The target was the archaeal large ribosomal subunit protein uL6.

Its sequence, as used here: MSNKAVYEKRIEIPEDCKVVLEGSKLTVSGPLGTLERSFPEPQTRIEIENNEVVATTFISRKKTRALVGTIIAHLRNMFVGVTHGYTYEMKIVYSHFPITVEQRGQEVLIKNFIGERGVRTARLIGDVKLEITEDDVIISGIDIEHVSQSAANIQLACKIRDKDRRVFMDGIYVIRKRKGESVKSIV

The starting minibinder: QDDFPEEVFSEEEREQIRAFFQRLYDEGLVDPESEELLFASFSDVLNDDELEAFFQLYDEFLEEQ

Predicted structure:
Amino acid sequence: MSNKAVYEKRIEIPEDCKVVLEGSKLTVSGPLGTLERSFPEPQTRIEIENNEVVATTFISRKKTRALVGTIIAHLRNMFVGVTHGYTYEMKIVYSHFPITVEQRGQEVLIKNFIGERGVRTARLIGDVKLEITEDDVIISGIDIEHVSQSAANIQLACKIRDKDRRVFMDGIYVIRKRKGESVKSIV
Amino acid sequence: QDDFPEEVFSEEEREQIRAFFQRLYDEGLVDPESEELLFASFSDVLNDDELEAFFQLYDEFLEEQ
């Protein structure tokens, strides 16, 4: 029987962030807002100690060590999100039929895609901000999962099923991802 | 001899692909990070043979610059 943790990872809480732990739920707050995430896996434990978040496991297997690493990666993303935010840059691509993109609340309307009379739609996930220009769709927010899923929804709304069409490259594609670099190298 | 496996895209398709690459190049979107995103985007659109040919054209395009 094990009397102590056999594997752990830790991450320092940034000066401008606060972390609250309630059971398996972590709440991370920073200048841009607040994020919550639950880590209910029973083989891992999370504690706040000496201005650090510590993730541990009492069973050292490849899978449980990966879970510990995943918890730390999510925390790092949450810290970046609430301090700097995330931005995905998408490019509008077409050959013959200019694509028009509009936002209607939590829906993105994609008009004249490959000359279609109908409107293709994509749902925005969570609290994200859209900036639409003639050639670009820019998605930003503090929750990387919301930003990335919203961009994926837009890109998938332009899926072409018939390969015989001449406009097979038309669509809206993620070309660049930006995230904060507040933890950039120390030398 | 009636099989030409290396010719995956028509001339018209290759022209469209090169025009797209030219736009990316002109806008400075050909760095390794942008290339990785391009691969991810088109892996859902192109089959394996098409994806290989697509990035063969990408490499050829960049060599010509």
């Amino acid at each position: 029987m094990s009397n102590k943790a056999v594997y752990e990872k830790r991450i320092e809480i940034p000066e401008d962030c606060k972390v609250v732990l309630e059971g398996s739920k972590l709440t991370v707050s920073g200048p841009l807002g607040t994020l919550e995430r639950s880590f209910p896996e029973p083989q891992t434990r999370i504690e706040i100690e000496n201005n650090e978040v510590v993730a541990t496991t009492f069973i050292s297997r490849k899978k449980t060590r990966a879970l510990v690493g995943t918890i730390i990666a999510h925390l790092r993303n949450m810290f970046v999100g609430v301090t700097h935010g995330y931005t995905y840059e998408m490019k509008i691509v077409y050959s013959h039929f200019p694509i028009t993109v509009e936002q209607r609340g939590q829906e993105v309307l994609i008009k004249n895609f490959i000359g279609e009379r109908g409107v293709r739609t994509a749902r925005l996930i969570g609290d994200v901000k859209l900036e639409i220009t003639e050639d670009d769709v820019i998605i930003s927010g503090i929750d990387i999962e919301h930003v990335s899923q919203s961009a994926a929804n837009i890109q998938l709304a332009c899926k072409i099923r018939d390969k015989d069409r001449r406009v097979f490259m038309d669509g809206i594609y993620v070309i660049r991802k930006r995230k904060g670099e507040s933890v950039k190298s120390i030398v | 001899q009636d099989d030409f496996p290396e010719e995956v895209f028509s001339e018209e398709e290759r022209e469209q692909i090169r025009a797209f690459f030219q736009r990316l190049y002109d806008e400075g979107l050909v760095d390794p990070e942008s290339e990785e995103l391009l691969f991810a985007s088109f892996s859902d659109v192109l089959n394996d043979d098409e994806l290989e040919a697509f990035f063969q054209l990408y490499d050829e395009f960049l060599e010509e610059q």

All structures and binding effects described here were computed, and would need experiments to confirm them.

With Glu13→Arg + Ser41→Glu in place, the first candidate was predicted to engage the target worse than the starting binder, which remained the working design. Glu13, in the binder's first helix, had rested against target Phe168. Ser41, in the second, had hydrogen-bonded to target Gln155 and touched Tyr173. A long, charged glutamate may have fitted that spot poorly, but no reliable pose emerged to show it.

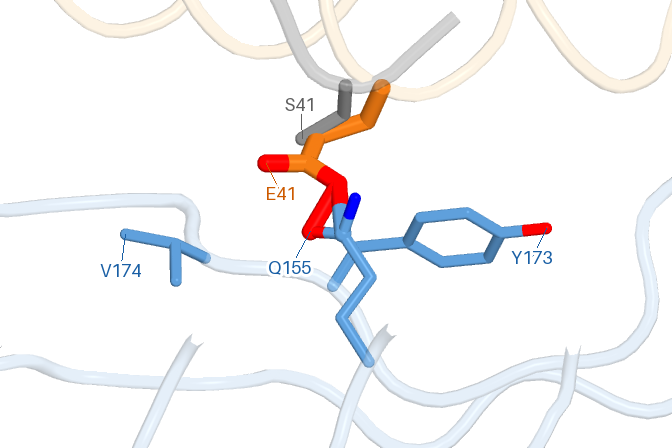
Ser41→Glu near target Gln155, Tyr173 and Val174, with the old side chain gray, the new one orange and target residues blue. Throughout, dashed lines are the polar contacts of just the one model drawn; the description keeps to bonds found in a majority of the models.

The binder with Glu13→Arg + Gln16→Phe + Leu29→Phe + Leu37→Thr was expected to bind more avidly than the working design. Arg13 kept the contact with target Phe168 and added a hydrogen bond to the backbone of Arg165. Where Gln16 had only grazed the target, Phe16 lay against its Val93, Tyr94, Ser95 and Met169, plausibly burying more nonpolar surface.

In the binder's loop, Phe29 retained target Ile175 and also reached Glu89 and Arg176. In the second helix, Thr37 traded target Arg176 for Val174, and Val45 newly met target Tyr173. All four mutations were carried forward, though none could be credited individually.

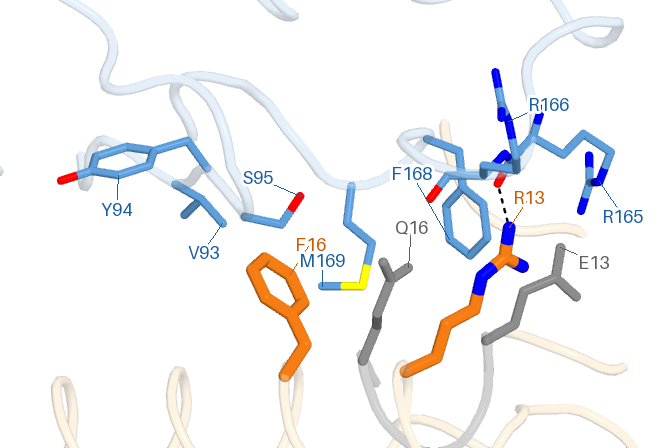
Gln16→Phe + Glu13→Arg near target Val93, Tyr94, Arg165, Phe168 and Met169.

Carrying Phe29→Lys + Phe54→Tyr, the candidate was predicted to be a far weaker binder than the working design, and could not be placed with confidence. Lysine removed the ring that had covered target Ile175 and brought positive charge near Arg176. In the binder's third helix, Tyr54 added a hydroxyl where phenylalanine had touched target Met169. Either could have been costly.

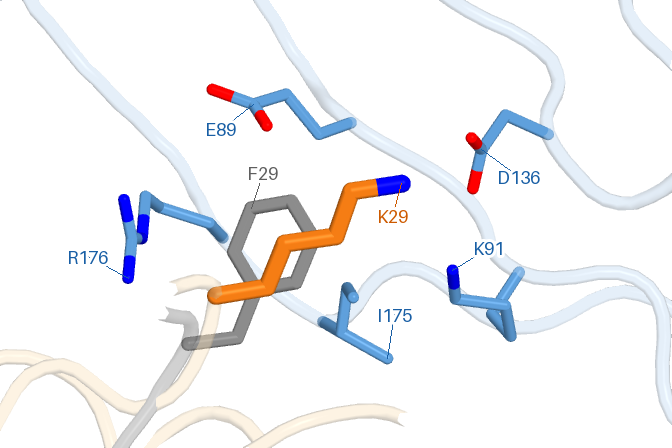
Phe29→Lys, overlaid on the earlier pose, near target Glu89, Ile175 and Arg176.

Once Phe16→Tyr + Glu27→Tyr was introduced, the modelled interaction weakened sharply, leaving no dependable pose. Glu27, in the binder's first helix, had formed a salt bridge with target Lys91, which neutral tyrosine could not replace. The extra hydroxyl at binder position 16 may also have been hard to bury.

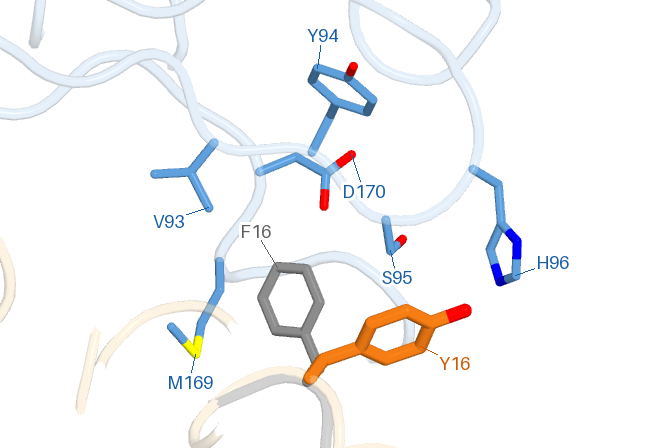
Phe16→Tyr, overlaid on the earlier pose, near target Val93, Tyr94, Ser95 and Met169.

Versus the working design, Leu24→Val + Phe42→Tyr was predicted to bind far worse. Leu24, in the first helix, had only brushed target Lys91 and Ile175, while Phe42, in the second, had sat against target Met169 and Tyr173. That largely nonpolar site perhaps disfavored a hydroxyl, although the new geometry was too uncertain to tell.

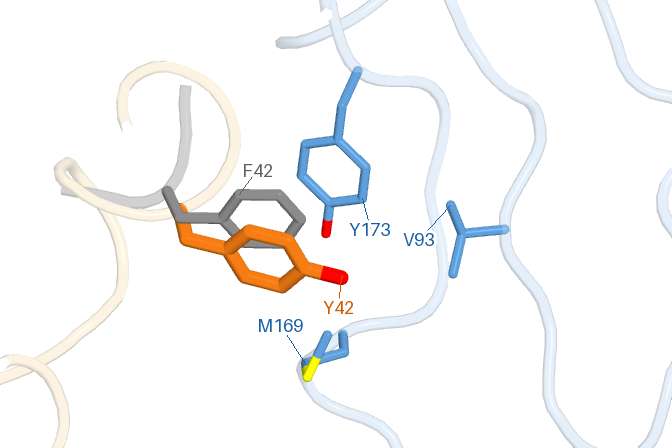
Phe42→Tyr, overlaid on the earlier pose, near target Val93, Met169 and Tyr173.

For this binder, Phe16→Trp + Asp31→Asn greatly hindered predicted binding, and no trustworthy complex resulted. Tryptophan may have been too bulky for the surface around target Val93. Asparagine, meanwhile, removed the charge through which Asp31, in the binder's loop, had paired with target Arg176.

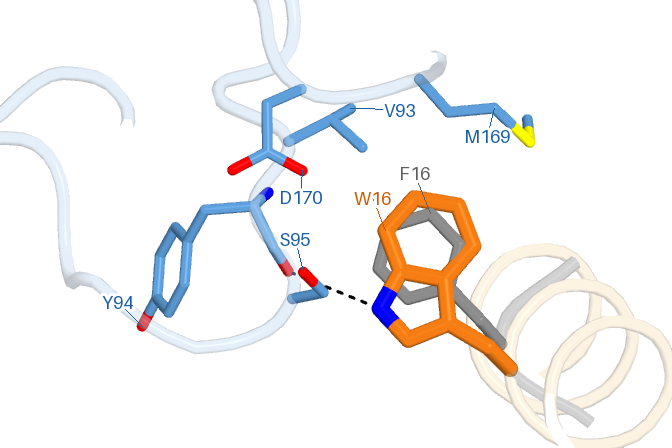
Phe16→Trp near target Val93, Tyr94, Ser95 and Met169.

With Gln56→Ile in place, the target was predicted to be engaged better than by the working design, and the mutation was kept. Neither residue at this third-helix position made lasting contact with the target, although binder Leu24 now settled against target Lys91. The contacts did not clearly explain the gain, which may have been indirect.

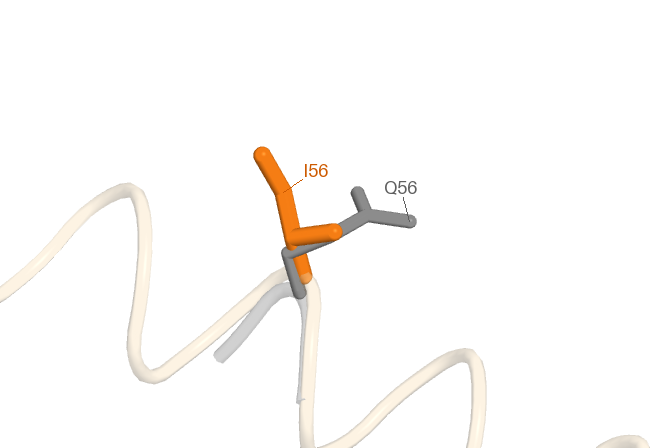
Gln56→Ile, with no target residue close enough to draw.

The binder with Phe9→Ser + Phe20→Ala was expected to bind far less avidly than the working design, and its placement was unresolved. Phe9, in the opening loop, had leaned on target Phe168, and Phe20, in the first helix, on target Val93 and Met169. Two small side chains presumably left much of that hydrophobic surface uncovered.

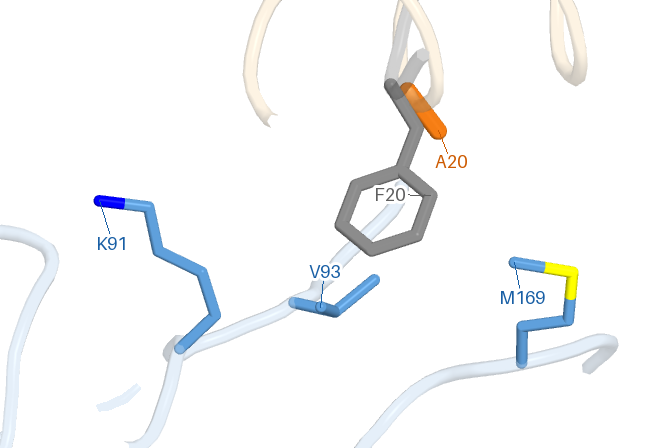
Phe20→Ala, overlaid on the earlier pose, near target Lys91, Val93 and Met169.

Carrying Leu24→His alone, the candidate was computed to be a far weaker binder than the working design, with no convincing pose. Leucine had rested against target Lys91. A rigid, more polar ring may have disturbed either that contact or the binder's own packing.

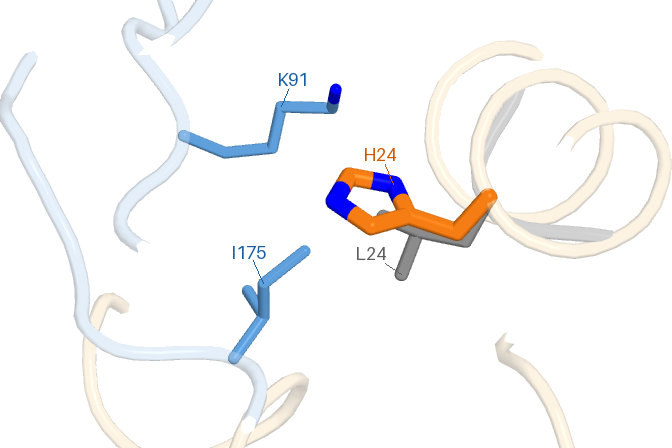
Leu24→His, overlaid on the earlier pose, near target Lys91 and Ile175.

Once Phe4→Leu + Ser34→Asp was introduced, the predicted interaction strengthened, and both joined the working design. Position 4, in the opening loop, had no stable target contact before or after. In the second helix, Ser34 had skimmed target Arg176, whereas Asp34 pressed against it and formed a salt bridge. That pairing was a plausible but unproven source of the gain, which came even as binder Leu24 drew back from target Lys91, and binder Phe29 from target Glu89 and Arg176.

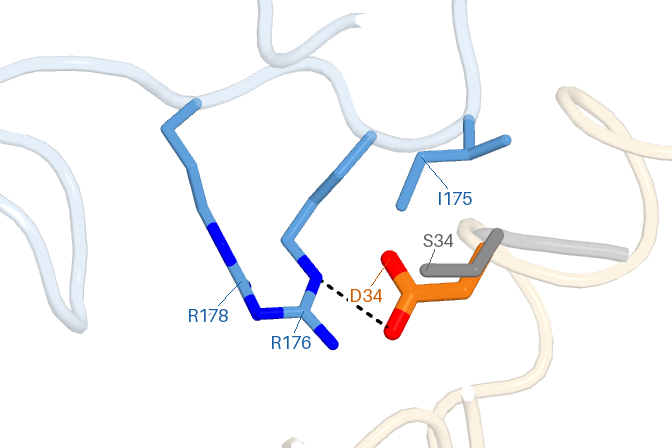
Ser34→Asp near target Ile175, Arg176 and Arg178.

Versus the working design, Arg23→Lys + Val30→Gly was modelled to bind better, and both were retained. Arg23, in the first helix, had touched target Lys91 and hydrogen-bonded to the backbone of Ile92. Lys23 instead found an opposite charge in target Asp135. Loop position 30 held no steady contact either way, though glycine's flexibility might have contributed.

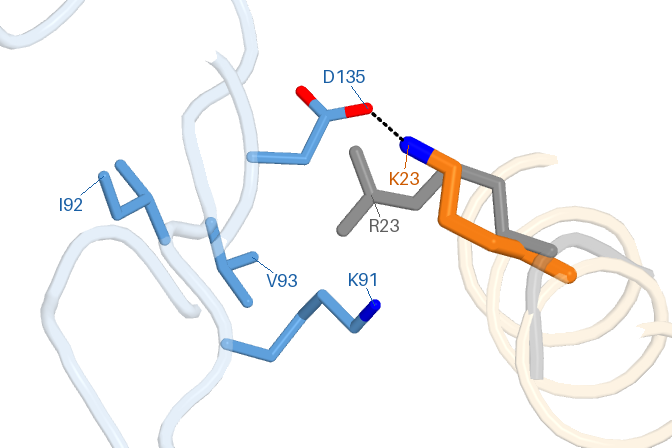
Arg23→Lys near target Lys91, Ile92 and Asp135.

For this binder, Phe16→Ile + Thr37→Tyr severely hindered computed binding and left the pose in doubt. Isoleucine lacked the flat ring that by now also reached target Phe168. Binder Thr37 had nestled along the target strand from Val174 to Lys177, where tyrosine may have been too large.

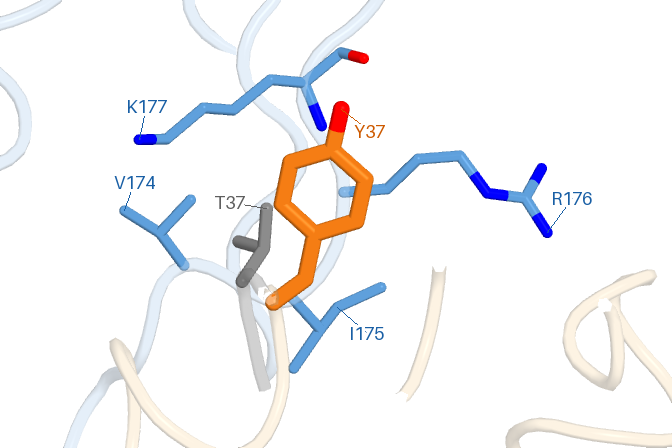
Thr37→Tyr, overlaid on the earlier pose, near target Val174, Ile175, Arg176 and Lys177.

With Glu27→Phe + Asp34→Gln in place, predicted engagement was far worse than with the working design. The mutations removed the binder's acidic partners for target Lys91 and Arg176. Lost charge pairing was a likely cause, though there was no firm structure to inspect.

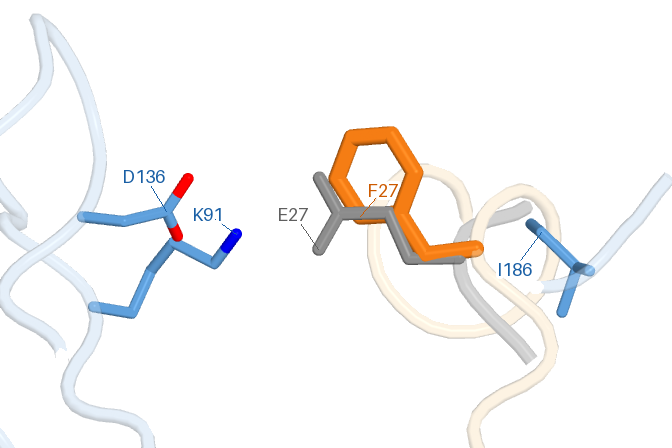
Glu27→Phe, overlaid on the earlier pose, near target Lys91 and Asp136.

The binder with Gly28→Tyr + Phe42→Ile was expected to bind far less avidly than the working design, and found no clear position on the target. The backbone of Gly28 had hydrogen-bonded to target Arg176, perhaps through a loop shape that suited glycine. Binder Ile42 remained hydrophobic, but may not have matched the ring's fit against target Met169 and Tyr173.

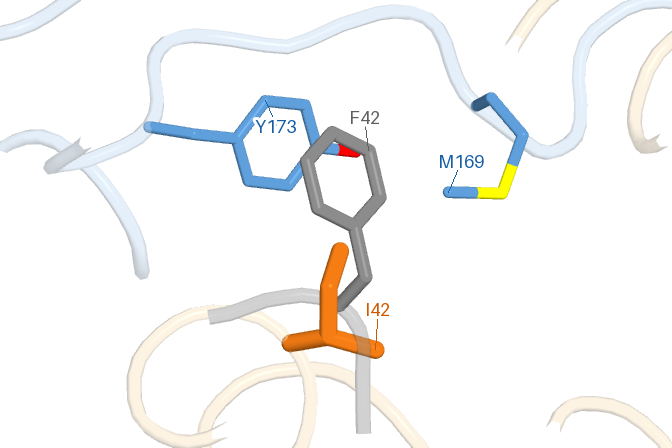
Phe42→Ile near target Met169 and Tyr173.

Carrying Phe16→Met + Leu24→Phe + Thr37→Phe + Ser41→Gly, the candidate was predicted to be a much weaker binder than the working design. It lost the ring at position 16 and gained bulk at 24 and 37. It also gave up Ser41, which had touched target Tyr173 and hydrogen-bonded to Gln155 and the Val174 backbone. No reliable pose emerged, and these effects could not be separated.

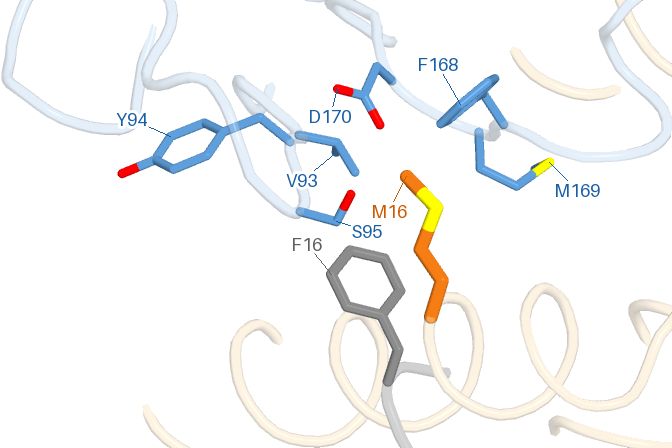
Phe16→Met near target Val93, Tyr94, Phe168 and Met169.

Once Gln1→Gly + Arg13→Gln + Asp34→Glu + Val45→Thr was introduced, the computed interaction weakened greatly. Binder Gln1 had made no lasting contact, but Arg13, Asp34 and Val45 had met target Phe168, Arg176 and Tyr173, respectively. A longer acid or a more polar threonine could have upset that fit, though the new contacts remained unknown.

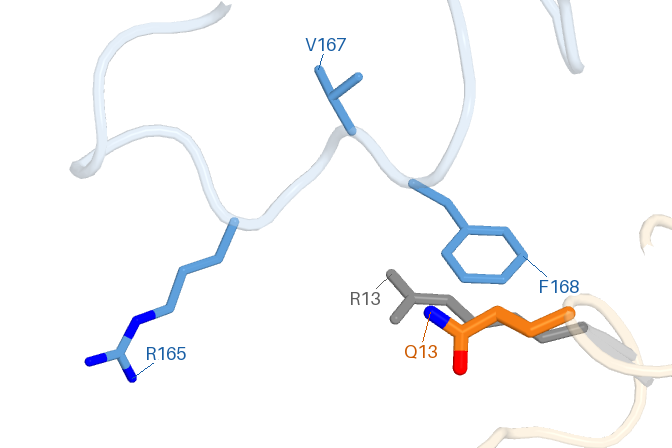
Arg13→Gln, overlaid on the earlier pose, near target Arg165, Val167 and Phe168.

Versus the working design, Phe16→Tyr + Glu27→Lys + Phe29→Tyr + Phe42→Asn was predicted to bind far worse, without a credible pose. Three of the binder's hydrophobic contact residues became more polar, and reversing the charge at position 27 probably turned attraction to target Lys91 into repulsion.

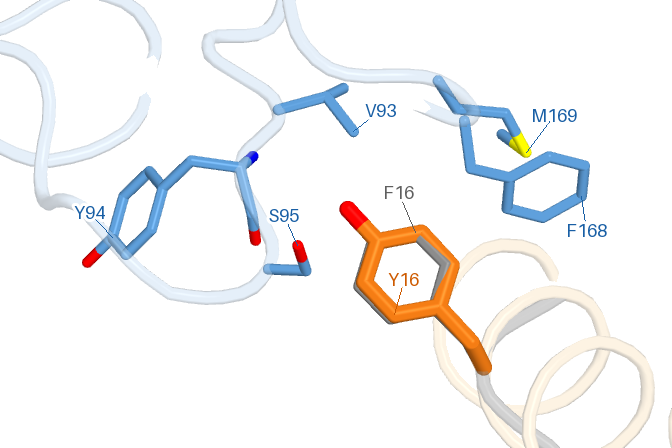
Phe16→Tyr, overlaid on the earlier pose, near target Val93, Tyr94, Phe168 and Met169.

For this binder, Phe20→Tyr + Asp34→Glu strongly hindered modelled binding. Tyr20 still touched target Val93 but lost Met169, while Glu34 preserved the salt bridge to target Arg176. Binder Gly28 lost its hydrogen bond to that arginine, and relief of an unfavorable approach between binder Glu27 and target Asp136 did not compensate. The hydroxyl may have displaced the ring, although the longer acid could also have shifted the interface.

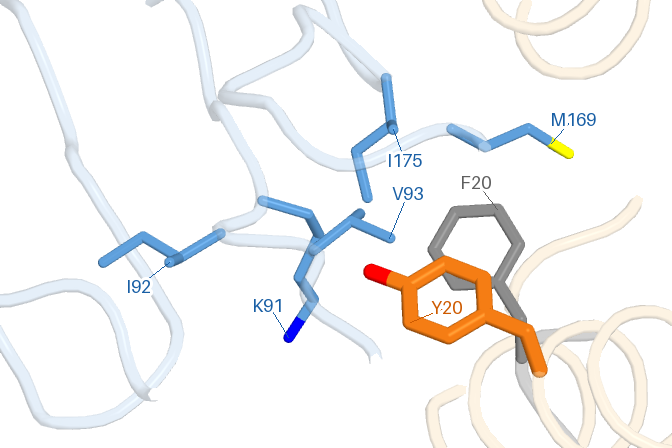
Phe20→Tyr near target Lys91, Val93, Met169 and Ile175.

The best design overall combined Phe4→Leu + Glu13→Arg + Gln16→Phe + Arg23→Lys + Leu29→Phe + Val30→Gly + Ser34→Asp + Leu37→Thr + Gln56→Ile. It was predicted to bind far better than the starting binder, through a confidently modelled interface.

Its sequence: QDDLPEEVFSEERREFIRAFFQKLYDEGFGDPEDEETLFASFSDVLNDDELEAFFILYDEFLEEQ

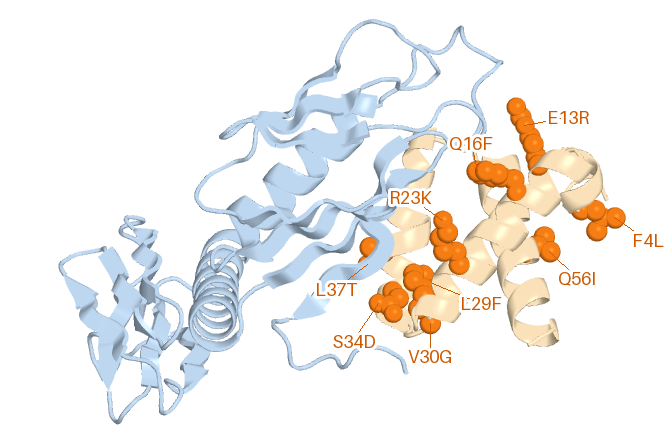
The final complex, with the target pale blue, the binder pale orange and side chains that differ from the start as orange spheres.

Taken together, the predictions favored a hydrophobic face over target Val93, Phe168, Met169 and Tyr173, built from binder phenylalanines at 9, 16, 20, 42 and 54, supported by Ile17 and Val45 and flanked by Arg13. Along the target strand around Ile175, they favored the binder's Phe29 and its compact Gly28, Thr37 and Ser41. They also favored complementary charges, with binder Lys23, Glu27 and Asp34 facing target Asp135, Lys91 and Arg176, respectively.

They disfavored shrinking the rings or adding hydroxyls to them, crowding position 37, removing the paired acids and replacing binder Leu24. Most of these lessons came from combined mutations, since only the favorable Gln56→Ile and the unfavorable Leu24→His were tried alone.